User: The target is a Gallibacterium tail protein, possibly just one domain of it: MTKVKTDNQKTVTLTTKIKRGENTITDIVINKPNVFALKGLKLVDVLNVDVDAITKLLPRVTSPALTEMEIKSLDIVDFTELATSVITFFIKPDQLETA

The starting antibody Fv is: VH: QVQLQQSGPGLVKPSGTLSLTCAVSGASNFLLSRVSWVRQSPGRGLEWIGGILSSRLSFYSPSLKSRVTMSVDQPKNQFSLHLTSVTAADTAVYYCARYYGSKEYWGQGTLVTVSS VL: DIQLTQSPSSLSVSVGDRVTITCRASQAIDDMLAWYQQKPGKAPKLLLYAASTLQSGVPSRFSGSGSGTDFTLTISSLQPEDFATYYCQHTFFTRFFGGGTKVEIK

Structure prediction before any mutation:
Amino acid sequence: MTKVKTDNQKTVTLTTKIKRGENTITDIVINKPNVFALKGLKLVDVLNVDVDAITKLLPRVTSPALTEMEIKSLDIVDFTELATSVITFFIKPDQLETA
Amino acid sequence: QVQLQQSGPGLVKPSGTLSLTCAVSGASNFLLSRVSWVRQSPGRGLEWIGGILSSRLSFYSPSLKSRVTMSVDQPKNQFSLHLTSVTAADTAVYYCARYYGSKEYWGQGTLVTVSS
Amino acid sequence: DIQLTQSPSSLSVSVGDRVTITCRASQAIDDMLAWYQQKPGKAPKLLLYAASTLQSGVPSRFSGSGSGTDFTLTISSLQPEDFATYYCQHTFFTRFFGGGTKVEIK
Repeated sequence: MTKVKTDNQKTVTLTTKIKRGENTITDIVINKPNVFALKGLKLVDVLNVDVDAITKLLPRVTSPALTEMEIKSLDIVDFTELATSVITFFIKPDQLETA
Repeated sequence: QVQLQQSGPGLVKPSGTLSLTCAVSGASNFLLSRVSWVRQSPGRGLEWIGGILSSRLSFYSPSLKSRVTMSVDQPKNQFSLHLTSVTAADTAVYYCARYYGSKEYWGQGTLVTVSS
Repeated sequence: DIQLTQSPSSLSVSVGDRVTITCRASQAIDDMLAWYQQKPGKAPKLLLYAASTLQSGVPSRFSGSGSGTDFTLTISSLQPEDFATYYCQHTFFTRFFGGGTKVEIK
């Protein structure tokens, strides 16, 4: 995939599609969290991948906005990719290393 | 209950490679793991070595970055530390740790001695 | 890189004393600071996270304060089991420790 990344958005392609009536959702855009998106959440819980914290955060930062029920039903691989993508907005580019 | 069991040799020769493994039991979401290695030289303070986020993103202490790698064996629920070109300065107790939300789990520690 | 400076490096104190340990970050880190207790031969034990939040099972005589760059761990009335070394840690992606503060019997 050769999409140009913006500093404020990342796209995740789901391995297990989400159905909404006649439509299916395969690509989720994750927007960089602002202070309001973190309301009621502790940053330590988000950075340490607390499932409850991530489930509350993702609806506030996804396009299309996912519901908590949809997030709770995600395949674990898809949940992990969404969680990791939102968490990486908190690190500087020069601190990233991937396997 | 989540438990971390460390394994690996306690004696390593100078210029060799230190290799340790941490096995995680009782965790339902190992893929989501945030894990790290920490060491403590005899009579000294704690030193963070590095960590892995979600089995994909590695972060290393700048002072060790050129000599350290970490890896995850997801099917076995294990993660490992490799430190190359060791000297006596690398003699320490090594700990693995796992973080989940505000919860932390630590291995018991492994004394690794670098000696001829 | 964030550097954490703890002071003092050691304390000689008596049971019942109020103990105060400070940790200074080289730049602002919000509340992303944890405090650990370590006894010889044991792994570190988390006492507080998010600067002031008490970990489950930790006695209420432990408290933390601060945000930004200056942080304090307080033990209101030291108990015999509290003689240990205490560390602060920046709880970010890199998780650097402070140099430690040894609290020992006077």

Where do they meet?

Model: The Fv covers a largely hydrophobic, helical surface. One stretch includes target L43, V44, L47, N48 and V51, and another runs from I76 to F90, followed by I91 in a loop. All structures and binding effects here come from a predictive model, with nothing measured in a laboratory. Antibody residues carry VH or VL, unprefixed residues are the target's, and numbering is sequential along each chain.

User: Each step modifies the best design so far, the baseline. What does VH L57D do?

Model: Predicted affinity is about the same, so the starting design stays. This CDR-H2 leucine lies against L96 and T98, while the aspartate meets I91 in a shifted pose. VH L31 and VH L32 leave I76, but VL D31 gains a salt bridge to K42, so losses and gains may cancel.

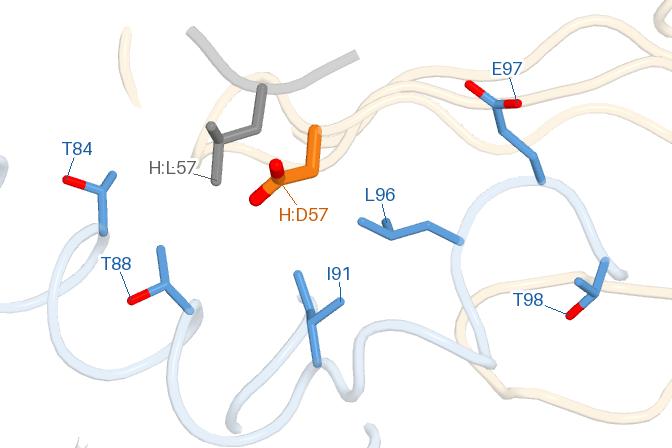
VH L57D near target I91, L96 and T98, with the old side chain gray, the new one orange and target residues blue. Only one of the repeated predictions is pictured each time, with dashes for its possible hydrogen bonds; the description keeps to bonds found in a majority of the models.

User: What about VL M32L, in CDR-L1?

Model: It is expected to help, and becomes the baseline. Methionine rests on L43 alone, whereas leucine also reaches V44 and L47. The branched, less flexible side chain probably fits this hydrophobic patch better, outweighing lost hydrogen bonds from VH R34 and VH S58 to the target backbone.

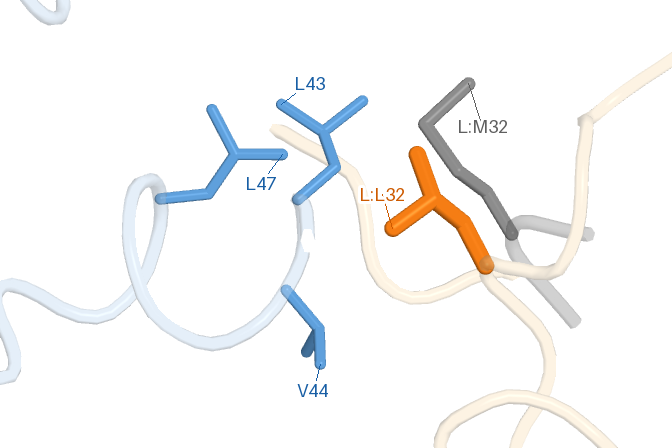
VL M32L beside target L43, V44 and L47.

User: And VH L32W with VL L32V?

Model: Predicted affinity falls, and the pair is dropped. In CDR-H1, tryptophan keeps I76 and F79 but trades V49 and T80 for V51. The shorter VL valine only grazes L43 and loses V44 and L47. Too much bulk at one site or too little reach at the other could be responsible.

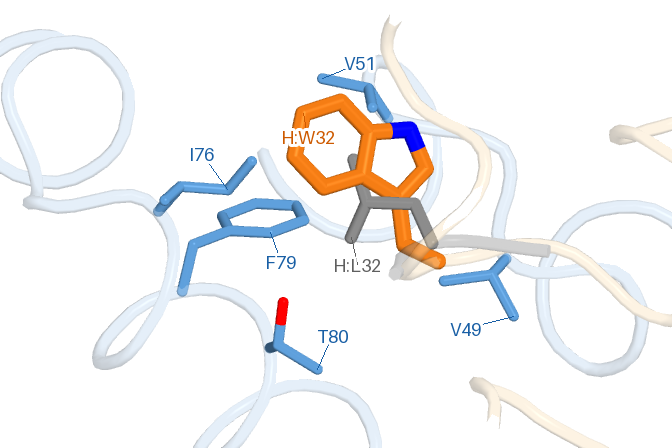
VH L32W among target V49, V51, I76, F79 and T80.

User: How does VH Y100F with VL F93E fare?

Model: Predicted affinity is far lower, and the baseline stands. The variant cannot be placed reliably on the target, so its contacts are unknown. In the baseline, VH Y100 in CDR-H3 touches V51, and VL F93 in CDR-L3 sits among L47, I87, F90 and I91. Putting a charge among those hydrophobic residues seems costlier than removing a hydroxyl, but neither change is isolated.

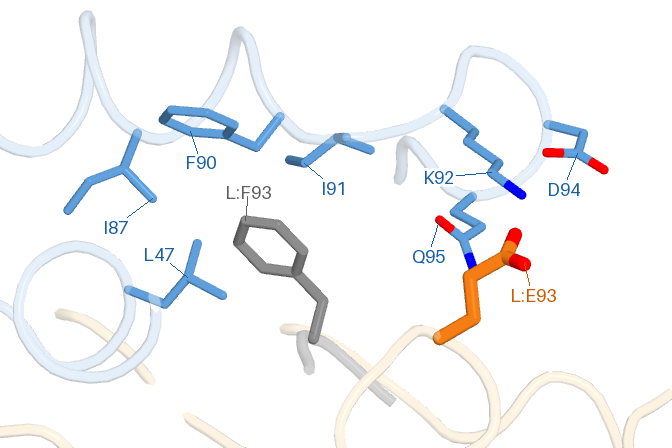
VL F93E overlaid on the baseline pose, near target L47, I87, F90 and I91.

User: What happens with VL F93L alone?

Model: It is expected to hurt, so phenylalanine stays. Leucine retains L47, I87 and I91 but loses F90. New contacts from VH L53 to I87 and VH L57 to T84 apparently do not compensate, suggesting that hydrophobicity alone does not ensure a good fit here.

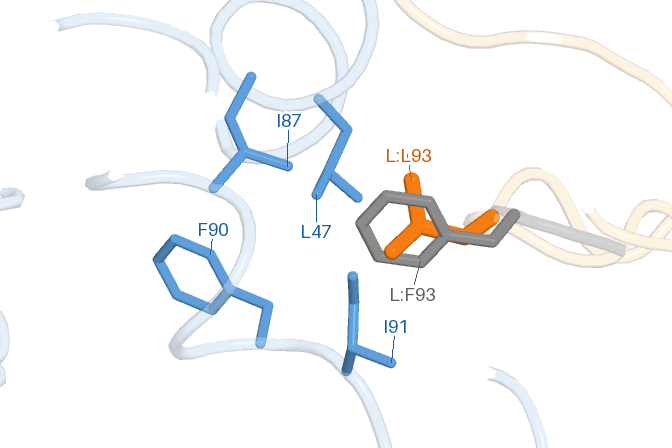
VL F93L with target L47, I87, F90 and I91.

User: What about VL Y49Q together with VL R95Q?

Model: Predicted affinity rises, and both are carried forward. The framework tyrosine leans on V44, which its replacement only brushes. The CDR-L3 arginine skims N48, while glutamine there has no lasting contact. Elsewhere, VH L53 gains N48 and V49, and VH L32 trades T80 for V51, though VH R34 and VH Y100 lose some packing. Removing bulk or charge may let the heavy chain settle differently, but neither substitution can be credited alone.

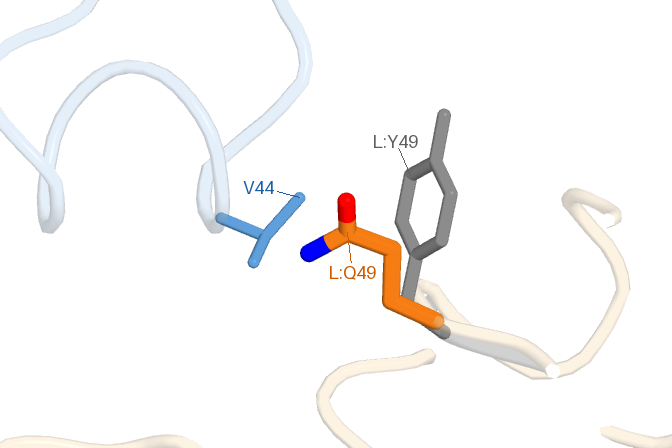
VL Y49Q next to target V44.

User: And VH S58T with VL T94I?

Model: Predicted affinity holds level, and neither is kept. The CDR-H2 serine has only glancing contacts, while threonine lies against E97 and forms a backbone-to-backbone hydrogen bond with it. In CDR-L3, isoleucine firms up a faint contact with Q95. These additions near the target's C-terminus seem to count for little.

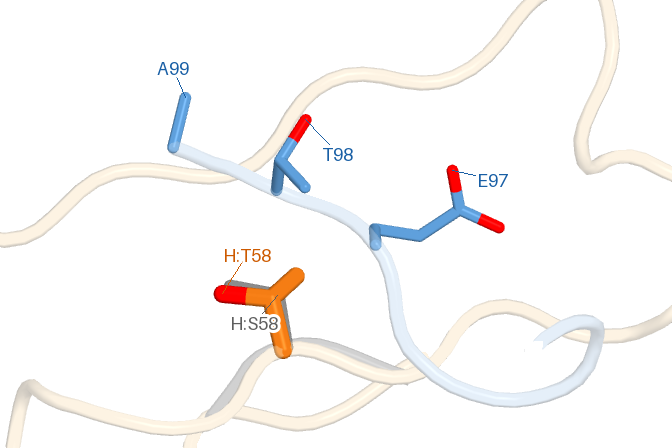
VH S58T beside target E97, T98 and A99.

User: What do VH Y60R and VL D31Y do?

Model: They are expected to reduce affinity and are discarded. Neither position, in CDR-H2 and CDR-L1 respectively, touches the target consistently before or after. The effect may be indirect: both make the Fv more positive, and VH L32 loses V51, VH L57 loses L96 and VL L32 loses L43.

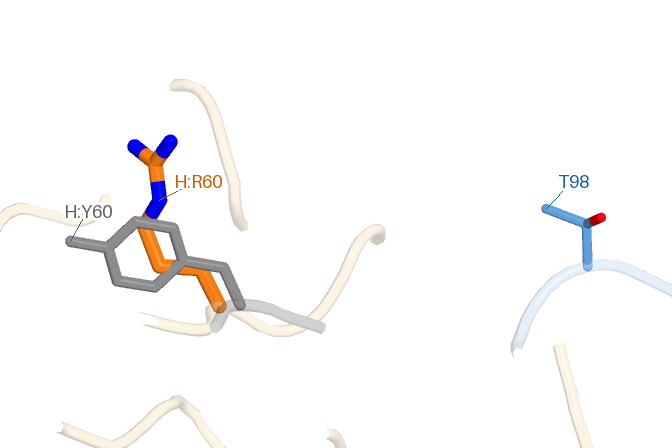
VH Y60R, shown with target T98.

User: What about VL F93V?

Model: Predicted affinity is essentially unchanged, so the baseline keeps phenylalanine. Valine holds only I91, giving up L47, I87 and F90, while VH R56 gains E81 and VL Q49 gains V44. The ring is evidently not indispensable here. The contacts do not explain why valine is tolerated when leucine is not, though the two steps start from different baselines.

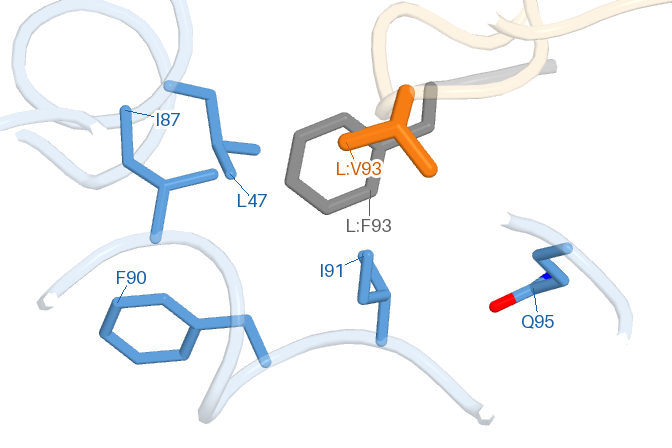
VL F93V near target L47, I87, F90 and I91.

User: How about VH Y99S with VL L32M?

Model: Predicted affinity decreases, and the pair is set aside. The CDR-H3 tyrosine rests against N48, which the small serine no longer holds. The restored VL methionine touches V44 but loses L43 and L47. That agrees with the earlier preference for leucine, although the missing tyrosine may also contribute.

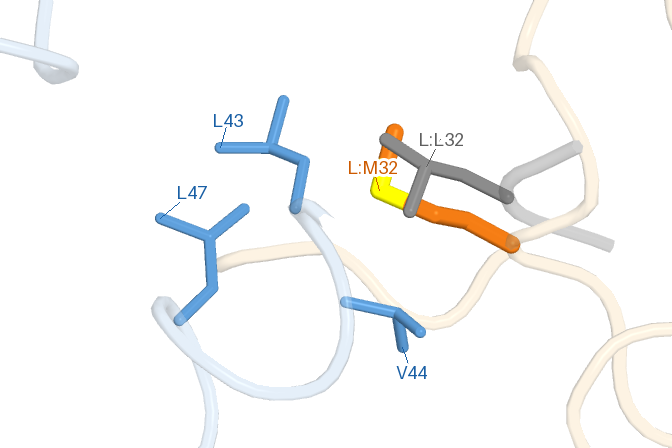
VL L32M against target L43, V44 and L47.

User: And VH S54D, in CDR-H2?

Model: It is expected to hurt greatly and is not adopted. Serine sits lightly by V49, T80 and T84, while aspartate presses against both threonines. Its neighbor VH L53 loses N48 and I87, and VH L32 swaps V51 for V49 and T80. A likely cause is a partly buried carboxylate with no positive partner, disturbing the surrounding packing.

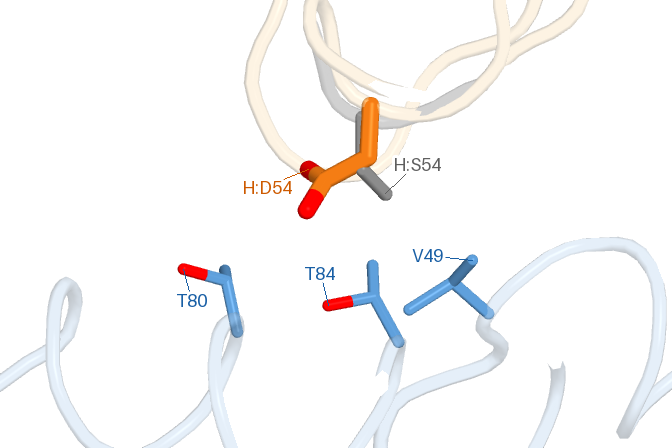
VH S54D by target V49, T80 and T84.

User: What does VH S58N do?

Model: Predicted affinity hardly moves, and serine stays. Asparagine replaces its faint contacts with a backbone hydrogen bond to E97 and packing against E97 and A99, while VH L32 loses V51. As with threonine, a closer hold on this end of the target brings no evident benefit.

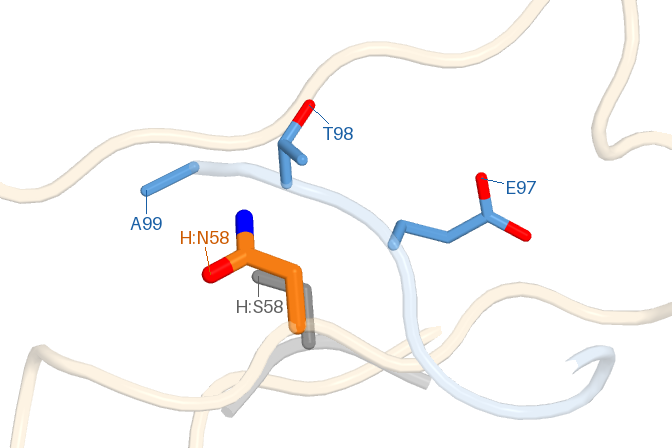
VH S58N alongside target E97, T98 and A99.

User: What about VH L32H plus VH F59Y?

Model: Predicted affinity falls sharply, so both are dropped. No dependable binding arrangement emerges for the variant. In the baseline, VH L32 contacts V51, I76 and F79, and VH F59 in CDR-H2 contacts I91 and L96. Each substitution brings a polar group to a nonpolar patch, so either or both could be at fault.

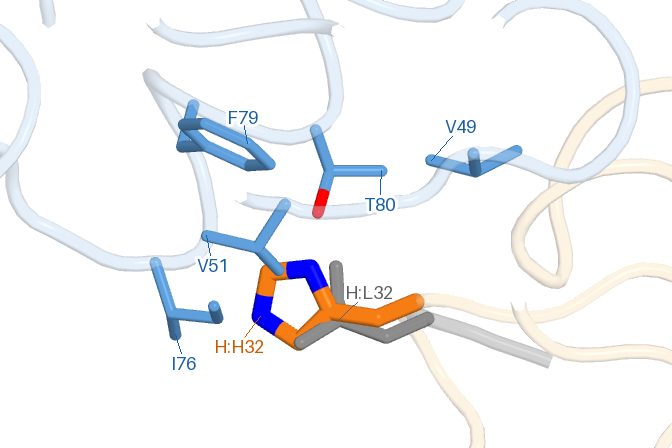
VH L32H among target V49, V51, I76, F79 and T80.

User: And VL T91Q, in CDR-L3?

Model: It is expected to enhance affinity and joins the baseline. Threonine and glutamine both only skim V44 and L47, so direct contacts do not explain the gain. VH R56 moves from T84 to T80, but it also reaches T80 in steps that bring no improvement.

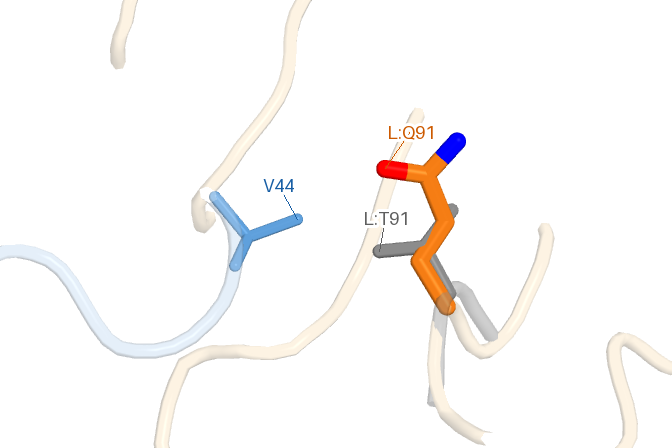
VL T91Q near target V44.

User: How does VH Y99W fare?

Model: Predicted affinity is lower, and tyrosine remains. Both rings lie against N48, and VH R56 regains T84. The contacts leave the decline unexplained, though the larger indole may fit less comfortably.

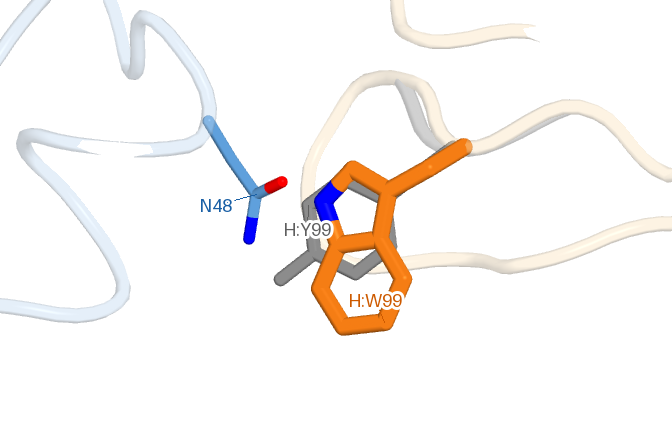
VH Y99W beside target N48.

User: What about VH R34Y with VL T94I?

Model: Predicted affinity is much lower, and neither is kept. The CDR-H1 arginine hydrogen-bonds to N48 and the backbone of L47, whereas tyrosine makes no sustained contact. The isoleucine again settles against Q95, and VL T53 loses its hydrogen bond to K42. Since VL T94I also appears in a neutral pair, losing the arginine is the likelier cause, though it is not tested alone.

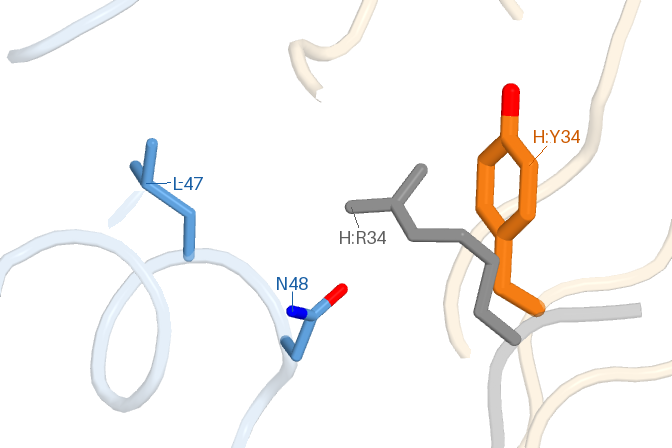
VH R34Y with target L47 and N48.

User: Which design comes out best overall?

Model: The one carrying VL M32L, VL Y49Q, VL T91Q and VL R95Q, with VH unchanged. Its predicted affinity is far higher than the starting design's, and its interface is modelled with confidence.

Its sequence is: VH: QVQLQQSGPGLVKPSGTLSLTCAVSGASNFLLSRVSWVRQSPGRGLEWIGGILSSRLSFYSPSLKSRVTMSVDQPKNQFSLHLTSVTAADTAVYYCARYYGSKEYWGQGTLVTVSS VL: DIQLTQSPSSLSVSVGDRVTITCRASQAIDDLLAWYQQKPGKAPKLLLQAASTLQSGVPSRFSGSGSGTDFTLTISSLQPEDFATYYCQHQFFTQFFGGGTKVEIK

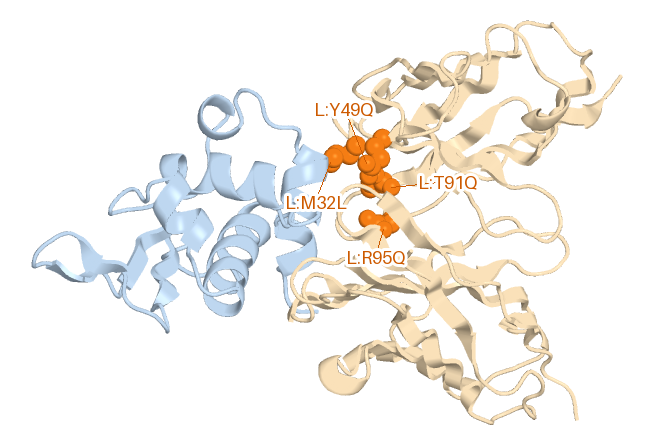
The final complex, with the target pale blue, the Fv pale orange and side chains that differ from the start as orange spheres.

User: So what does this target want from a binder?

Model: The predictions favor well-fitted hydrophobic side chains around a polar anchor. Leucine suits VL 32, where it spans L43, V44 and L47. VH L31 and VH L32 cover the region around I76 and F79, while VH L53, VH L57 and VH F59 extend across V49, T84, I87, T88 and I91. VL F93 fills the patch formed by L47, I87, F90 and I91, although valine is tolerated there.

The anchor is N48, with VH R34 donating hydrogen bonds to it and to the L47 backbone, and VH Y99 lying alongside. At the edges, VH R56 pairs with E81 and VL T53 with K42. Glutamine is favored at VL 91, and jointly at VL 49 and VL 95, despite little direct contact.

The predictions argue against aspartate at VH 54, tryptophan at VH 99 and leucine at VL 93. Less certainly, since the evidence comes from paired substitutions, they disfavor replacing VH R34, shortening VL L32, or bringing charged or polar groups to VL 93, VH 32 or VH 59. Extra contacts with target Q95 to A99 offer no predicted gain.